A phenylalanine on a helix of cytochrome c-554(548), from Gammaproteobacteria, marks the site addressed by this 63-residue minibinder. All structures and changes in binding here are predictions, and none comes from measurement.

Target: MVSFCTNNHNVYNEWLIMTYLFNGFRTLTTAILLISAMSTNAYAMPKGDASKGEIKTPSCRFCHGSNGIAPQPSYPNLAGQQPQYLYDAMLAYTNDMRKGPMASMMKGQLQNLSTQDLADIAAYYSAMK

Starting binder: MSEEDRRLLRILLRLIRRRIRSEKAMKYERRSLRTMARWFRKQARNGNFDPELVRHPIEYLRQ

Co-folded model of the target and the binder:
Amino acid sequence: MVSFCTNNHNVYNEWLIMTYLFNGFRTLTTAILLISAMSTNAYAMPKGDASKGEIKTPSCRFCHGSNGIAPQPSYPNLAGQQPQYLYDAMLAYTNDMRKGPMASMMKGQLQNLSTQDLADIAAYYSAMK
Amino acid sequence: MSEEDRRLLRILLRLIRRRIRSEKAMKYERRSLRTMARWFRKQARNGNFDPELVRHPIEYLRQ
Repeated sequence: MVSFCTNNHNVYNEWLIMTYLFNGFRTLTTAILLISAMSTNAYAMPKGDASKGEIKTPSCRFCHGSNGIAPQPSYPNLAGQQPQYLYDAMLAYTNDMRKGPMASMMKGQLQNLSTQDLADIAAYYSAMK
Repeated sequence: MSEEDRRLLRILLRLIRRRIRSEKAMKYERRSLRTMARWFRKQARNGNFDPELVRHPIEYLRQ
């Protein structure tokens, strides 16, 4: 038979401390996970509605074409691109994070649109073809 | 700026003005057309007018 520790007052205190620390660790890790979950949506793209995007894009078609396929090489195609990419690209123009000769034109076209408007537009073009 | 470039700019601005005055112009369209006109006028004043950028907008607005 394995011998037991005879100094059991210290053993009980150590077990109580270990239990307390374990429960504190569990509550701390639970709180950390909840905080992380609440902060993961800080920059999430709003859910886009392609039907609302359709009514918001007549002006885009002057340069990008009526079907999101630009008829001249000066302008990029928009049709079929990923909605997150389109959304982030439009935000980048409004935040002056994109440079180039057309950057101020794009910013001027986008700067008064809400993030919901941008998400709707991204949904519209991403759903094409 | 060449004389051809000035002609293209005048055509573009005339078509934009016509579209803005149209009863068929949508709310987002009028604002966008004013922004486009302002931008191309600025490019011309600064010596940066590129006639390639107006070809499709002119064709689209002629419809």

That phenylalanine is Phe62. Substitutions are always in the binder, and residues in three-letter form are the target's unless marked otherwise. Each mutant is made from, and compared with, the baseline, the best design so far.

## Mutant 1

Problem: Serine 32, in binder helix 2, touches Ser59 and hydrogen-bonds to Gln109. Leucine 61, in helix 3, rests on Phe62. What follows from serine 32 to threonine with leucine 61 to tyrosine?

Solution: Computed binding goes down sharply. The model cannot place the binder reliably, leaving the cause open.

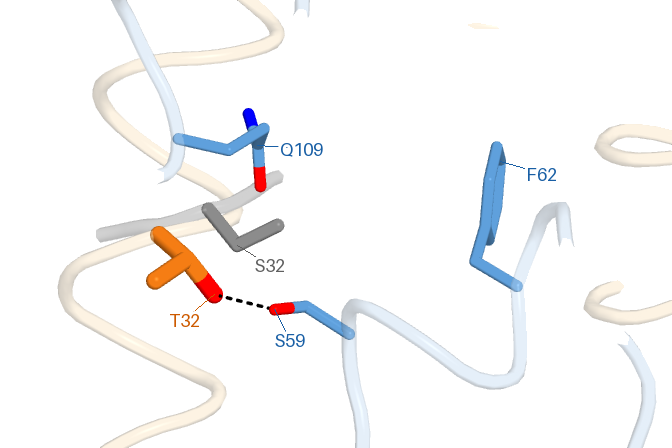
Serine 32 to threonine near Ser59, Phe62 and Gln109, with the old side chain gray, the new orange and target residues blue. Here and below, any dashes link polar atoms that lie close in one sampled model; the description keeps to bonds found in a majority of the models.

## Mutant 2

Problem: Tryptophan 39 covers Met102, Ser104 and Met105, hydrogen-bonding to Ser104, while arginine 55 meets Gln72. How do tryptophan 39 to tyrosine and arginine 55 to tyrosine fare?

Solution: The mutant is inferior by the score. Its placement is uncertain, though a smaller ring might cover the methionines less well.

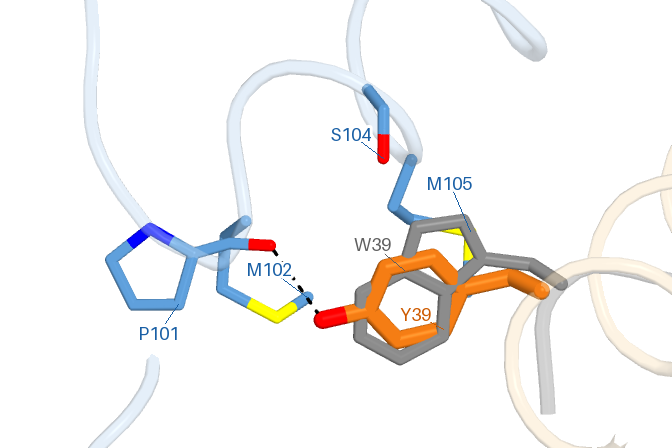
Tryptophan 39 to tyrosine beside Met102, Ser104 and Met105.

## Mutant 3

Problem: Arginine 31 touches Asn112, and the backbone of glutamate 52 hydrogen-bonds to Gln72. What about arginine 31 to serine with glutamate 52 to threonine?

Solution: Computed binding barely moves, and the baseline stays. The Asn112 contact goes but the backbone bond survives, suggesting that neither original side chain is essential.

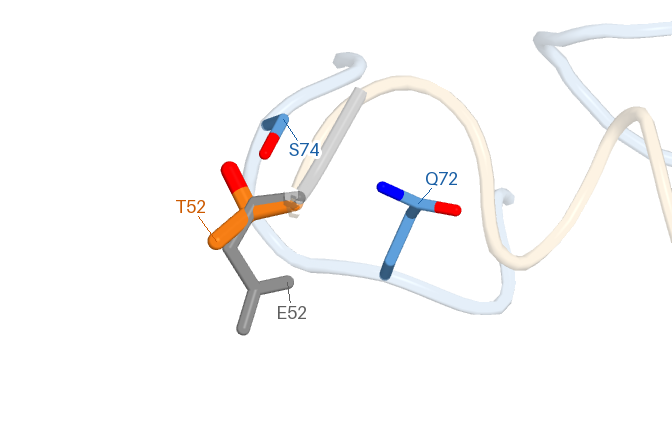
Glutamate 52 to threonine near Gln72 and Ser74.

## Mutant 4

Problem: Methionine 36 lies against Phe62 and Met105, and leucine 61 against Phe62. What comes of methionine 36 to phenylalanine with leucine 61 to tyrosine?

Solution: This mutant is less likely to bind, by the model. No dependable arrangement emerges, so crowding around Phe62 is only a guess.

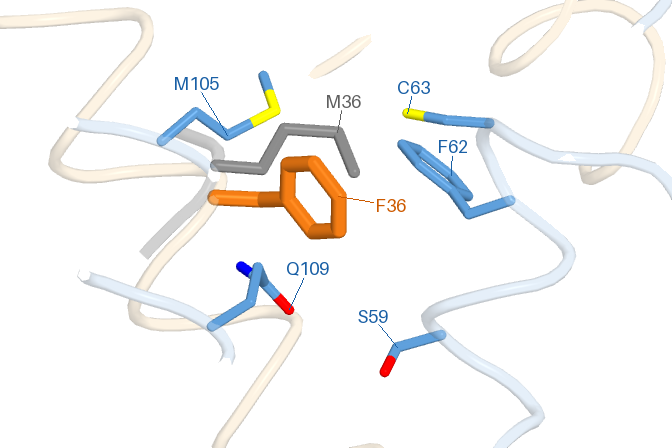
Methionine 36 to phenylalanine near Phe62 and Met105.

## Mutant 5

Problem: Phenylalanine 40 contacts Met105, and leucine 61 contacts Phe62. How does phenylalanine 40 to glutamine combine with leucine 61 to tyrosine?

Solution: The result is far inferior by the score, with no trustworthy placement. Every mutant carrying binder Tyr61 fares poorly, which casts suspicion on it without isolating it.

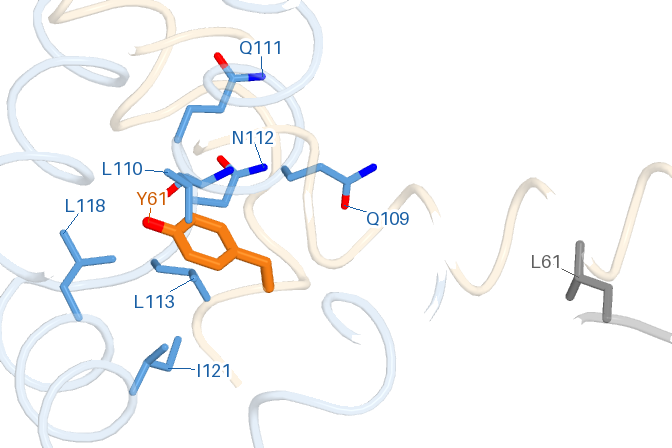
Leucine 61 to tyrosine, overlaid on the earlier design's pose, with Gln109, Leu110 and Leu113.

## Mutant 6

Problem: Serine 32 touches Ser59 and bonds to Gln109 through both side chain and backbone. What does serine 32 to glycine do?

Solution: Computed binding goes up, and this becomes the baseline. The backbone bond remains and binder Glu29 gains Pro58, although binder His56 loses its bond to the Arg61 backbone. Removing the side chain probably lets helix 2 settle more comfortably.

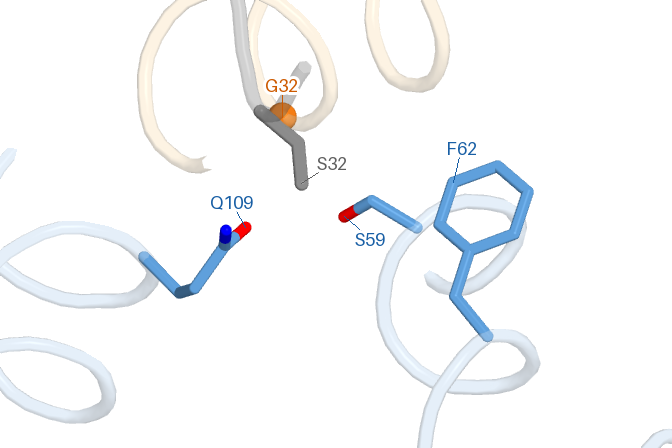
Serine 32 to glycine near Ser59, Phe62 and Gln109.

## Mutant 7

Problem: Glycine 32 bonds to Gln109 through its backbone, and proline 57 grazes Phe62, Cys63 and Gln72. What follows from glycine 32 to serine with proline 57 to isoleucine?

Solution: By the model, the mutant is much less likely to bind. Serine hydrogen-bonds to Ser59 and Gln109, but binder Glu29 loses Phe62 and binder Thr35 loses Gln109. The new bonds may come at the expense of packing.

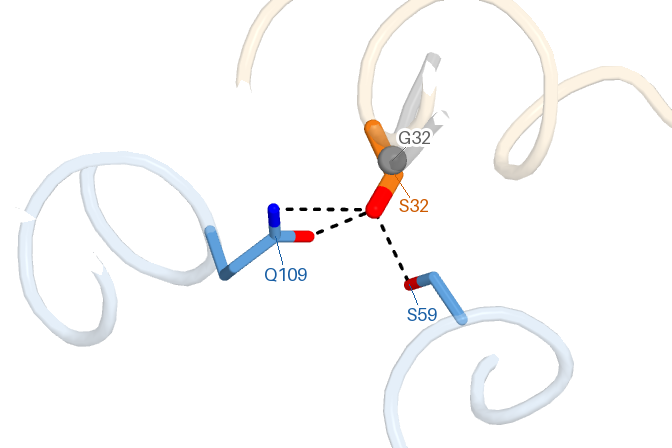
Glycine 32 to serine beside Ser59 and Gln109.

## Mutant 8

Problem: Threonine 35 sits on Gly108 and Gln109. Leucine 53 meets Tyr75 and Met102, with a backbone bond to Tyr75. How do threonine 35 to valine and leucine 53 to histidine fare?

Solution: The pair is superior by the score and is carried forward. Valine keeps the same partners, while histidine retains the packing and bonds to Tyr75 through its side chain. That bond or valine's greater hydrophobicity could explain the gain.

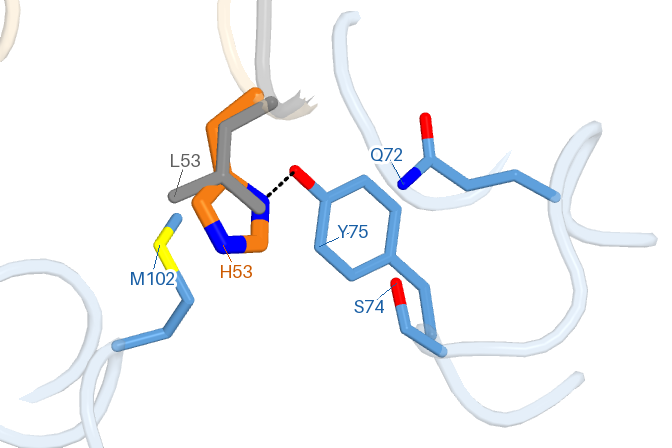
Leucine 53 to histidine near Tyr75 and Met102.

## Mutant 9

Problem: Glycine 32 still has its backbone bond to Gln109. What does glycine 32 to serine do alone?

Solution: Computed binding goes down steeply. Serine again bonds to Ser59 and Gln109, while Ile55 trades contact with binder Tyr28 for binder Met26. Even a small side chain here seems to shift the helix.

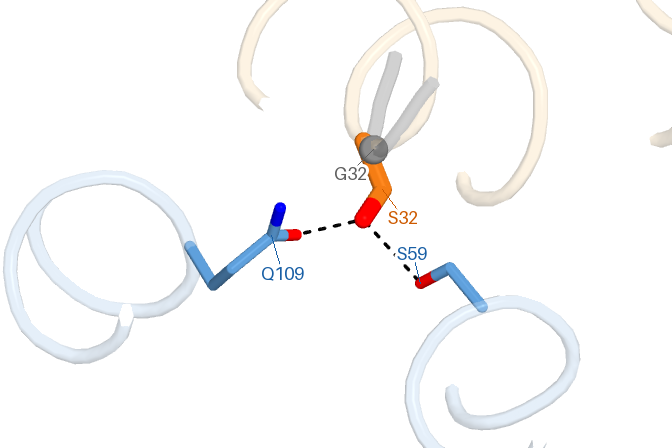
Glycine 32 to serine with Ser59 and Gln109.

## Mutant 10

Problem: Methionine 26, in a binder loop, has no lasting contact, and glutamate 52 now only brushes Gln72. What about methionine 26 to asparagine with glutamate 52 to leucine?

Solution: The mutant is more likely to bind, by the model, and becomes the baseline. Asparagine hydrogen-bonds to the Ile55 backbone, while leucine stays marginal. The new bond is a plausible cause, though untested alone.

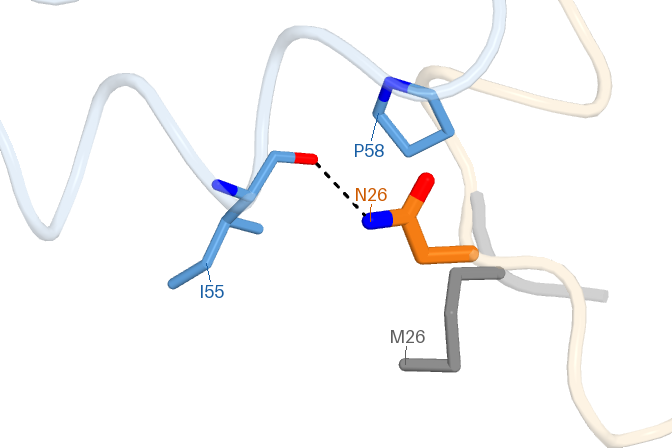
Methionine 26 to asparagine near Ile55 and Pro58.

## Mutant 11

Problem: Methionine 36 touches Phe62 and Met105, and leucine 61 touches Phe62. What comes of methionine 36 to phenylalanine with leucine 61 to valine?

Solution: Computed binding goes down. Valine keeps Phe62 and the new ring adds Ser59 and Cys63, but binder Glu29 loses Phe62 and binder Phe40 loses Met105. A rigid ring may displace neighbors that flexible methionine accommodates.

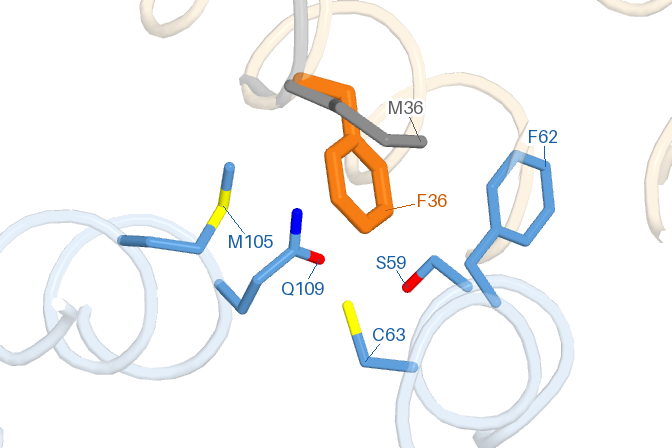
Methionine 36 to phenylalanine among Ser59, Phe62, Cys63 and Met105.

## Mutant 12

Problem: Glutamate 29 lies on Pro58 and Phe62. Histidine 53 bonds to Tyr75 and packs against it and Met102. How do glutamate 29 to arginine and histidine 53 to phenylalanine fare?

Solution: By the score, they are greatly inferior. Arginine keeps both partners, and phenylalanine adds Pro101 but bonds to Tyr75 only through its backbone. The lost side-chain bond or the charge reversal may be responsible.

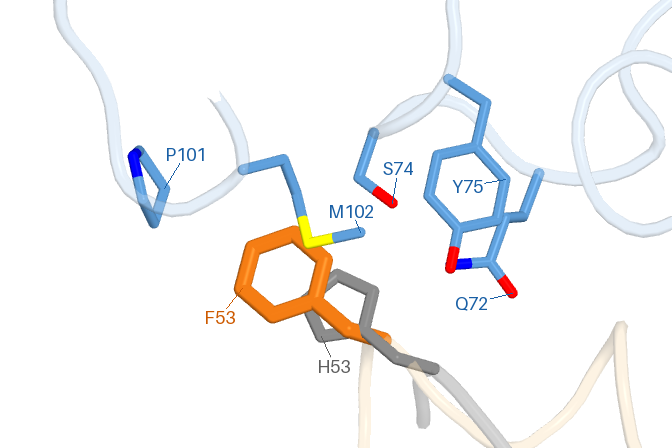
Histidine 53 to phenylalanine near Tyr75, Pro101 and Met102.

## Mutant 13

Problem: Arginine 31 now skims Asn112 and Leu113, and valine 35 sits on Gly108 and Gln109. What follows from arginine 31 to glutamate with valine 35 to leucine?

Solution: The model finds this mutant less likely to bind. Glutamate bonds to Asn112, but leucine makes only glancing contacts, perhaps being too long for the surface at Gly108.

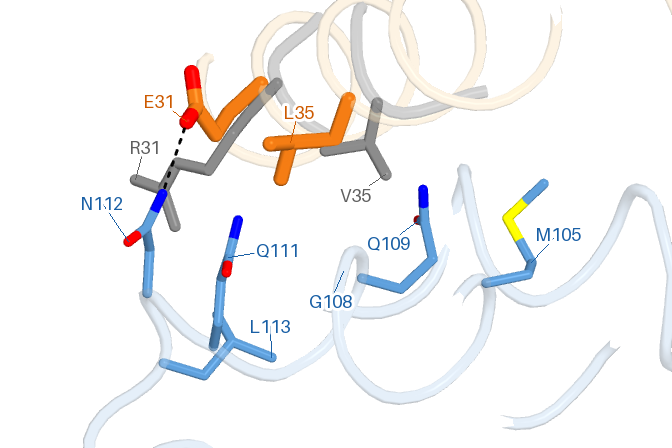
Valine 35 to leucine and arginine 31 to glutamate near Gly108, Gln109 and Asn112.

## Mutant 14

Problem: Glutamate 29 contacts Pro58 and Phe62, while arginine 31 hardly reaches Asn112 and Leu113. What about glutamate 29 to tyrosine with arginine 31 to lysine?

Solution: The score is essentially level, so the baseline stays. Tyrosine adds Ser59, lysine makes no stable contact, and binder Phe40 loses Met105. Gains and losses may cancel.

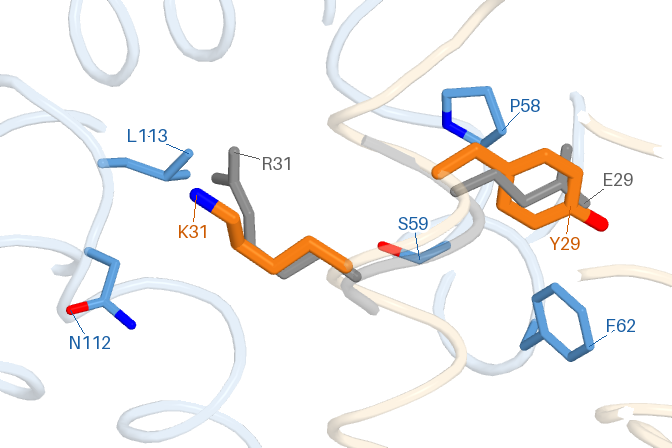
Glutamate 29 to tyrosine and arginine 31 to lysine near Pro58, Phe62 and Asn112.

## Mutant 15

Problem: Tyrosine 28, in helix 2, spans Ile55, Lys56 and Leu113. What does tyrosine 28 to serine do?

Solution: Computed binding goes down. Serine touches Lys56 and bonds to its backbone, which apparently cannot make up for losing hydrophobic Ile55 and Leu113.

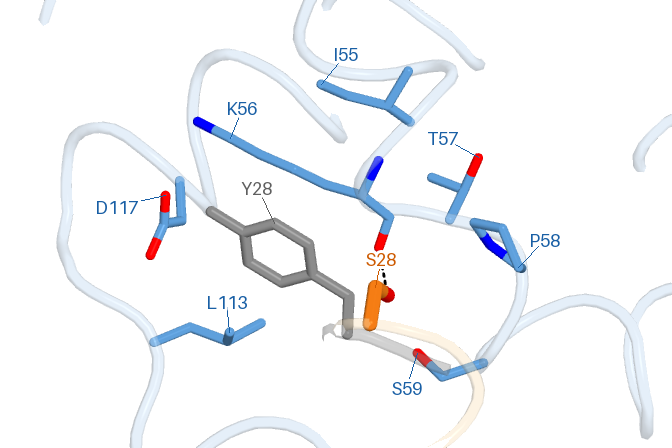
Tyrosine 28 to serine near Ile55, Lys56 and Leu113.

## Mutant 16

Problem: Tyrosine 28 contacts Ile55, Lys56 and Leu113, and tyrosine 60 lies on Arg61 and Phe62. How do tyrosine 28 to lysine and tyrosine 60 to glutamate fare?

Solution: The mutant is far less likely to bind, by the model. Lysine keeps only Lys56, glutamate keeps only Phe62, and binder Asn26 loses its bond to Ile55. Removing either broad ring could contribute.

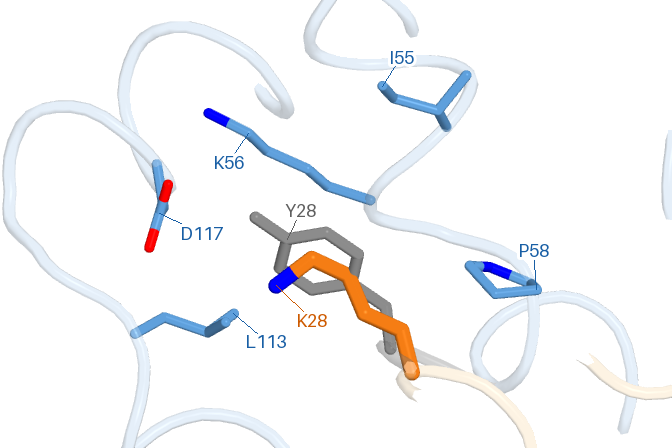
Tyrosine 28 to lysine near Ile55, Lys56 and Leu113.

## Mutant 17

Problem: With tyrosine 28 resting on Ile55, Lys56 and Leu113, what comes of tyrosine 28 to leucine?

Solution: It is far inferior by the score. Leucine reaches only Lys56, so hydrophobicity alone seems insufficient. Like serine and lysine, it lacks the ring that bridges Ile55 and Leu113.

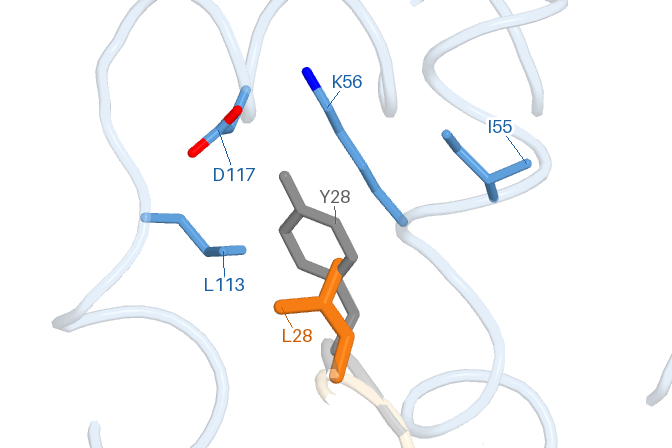
Tyrosine 28 to leucine beside Ile55, Lys56 and Leu113.

## Mutant 18

Problem: Glycine 32 has a backbone bond to Gln109, and leucine 33 presses on Phe62. What follows from glycine 32 to asparagine with leucine 33 to alanine?

Solution: Computed binding goes down heavily. Asparagine adds packing and a bond to Gln109, but alanine and binder Glu29 lose Phe62, and binder Val35 loses Gln109. Bulk at 32 and a gap at 33 may both hurt.

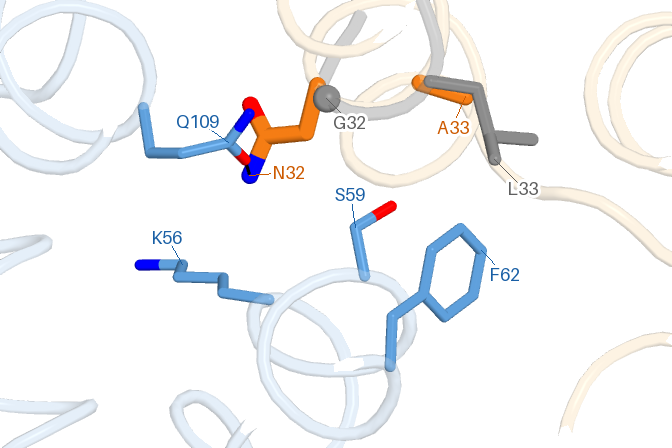
Glycine 32 to asparagine and leucine 33 to alanine near Ser59, Phe62 and Gln109.

## Mutant 19

Problem: Valine 35 contacts Gly108 and Gln109, and proline 57 just brushes Phe62. What about valine 35 to histidine with proline 57 to valine?

Solution: By the model, this mutant is less likely to bind. Histidine bonds to the Gly108 backbone but gives up Gln109, binder Arg31 gains Asn112, and position 57 stays marginal. As with leucine, a larger residue at 35 may fit poorly.

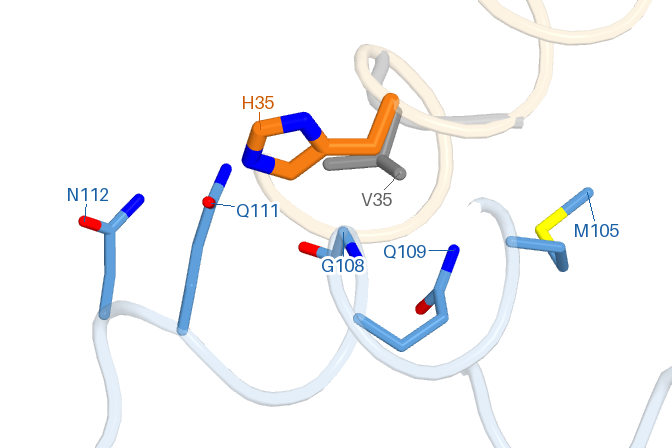
Valine 35 to histidine near Gly108 and Gln109.

## What the target wants

Mutant 10 is the best design, far superior to the start by the score and with a confidently predicted interface. It carries binder Asn26, Gly32, Val35, Leu52 and His53.

Final binder: MSEEDRRLLRILLRLIRRRIRSEKANKYERRGLRVMARWFRKQARNGNFDPLHVRHPIEYLRQ

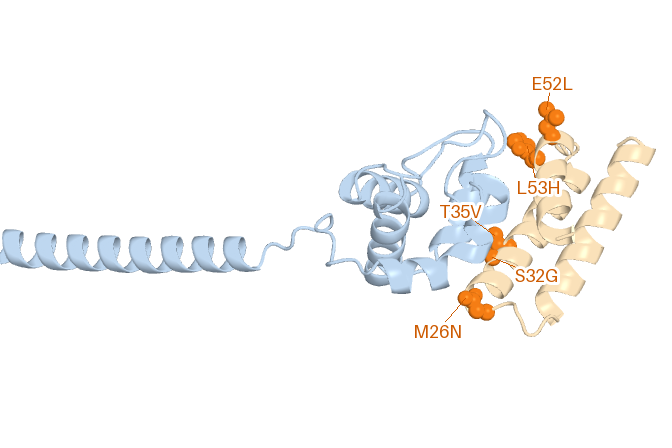
The final complex, target pale blue and binder pale orange, with side chains that differ from the start as orange spheres.

The predictions most clearly favor glycine at binder position 32, beside Gln109, and tyrosine at 28, spanning Ile55, Lys56 and Leu113. Evidence from paired substitutions also supports compact valine at 35, histidine at 53 bonding to Tyr75, and asparagine at 26 bonding to the Ile55 backbone.

The modelled core is hydrophobic. Binder Leu33, Met36, Tyr60 and Leu61 surround Phe62, while binder Trp39 and Phe40 cover Met105. Positions 31 and 52 appear more tolerant.

The predictions disfavor a side chain at 32, loss of the ring at 28 and, less certainly, bulkier residues at 35, 36 and 61. Above all, they argue against gaining a hydrogen bond at the cost of nearby packing.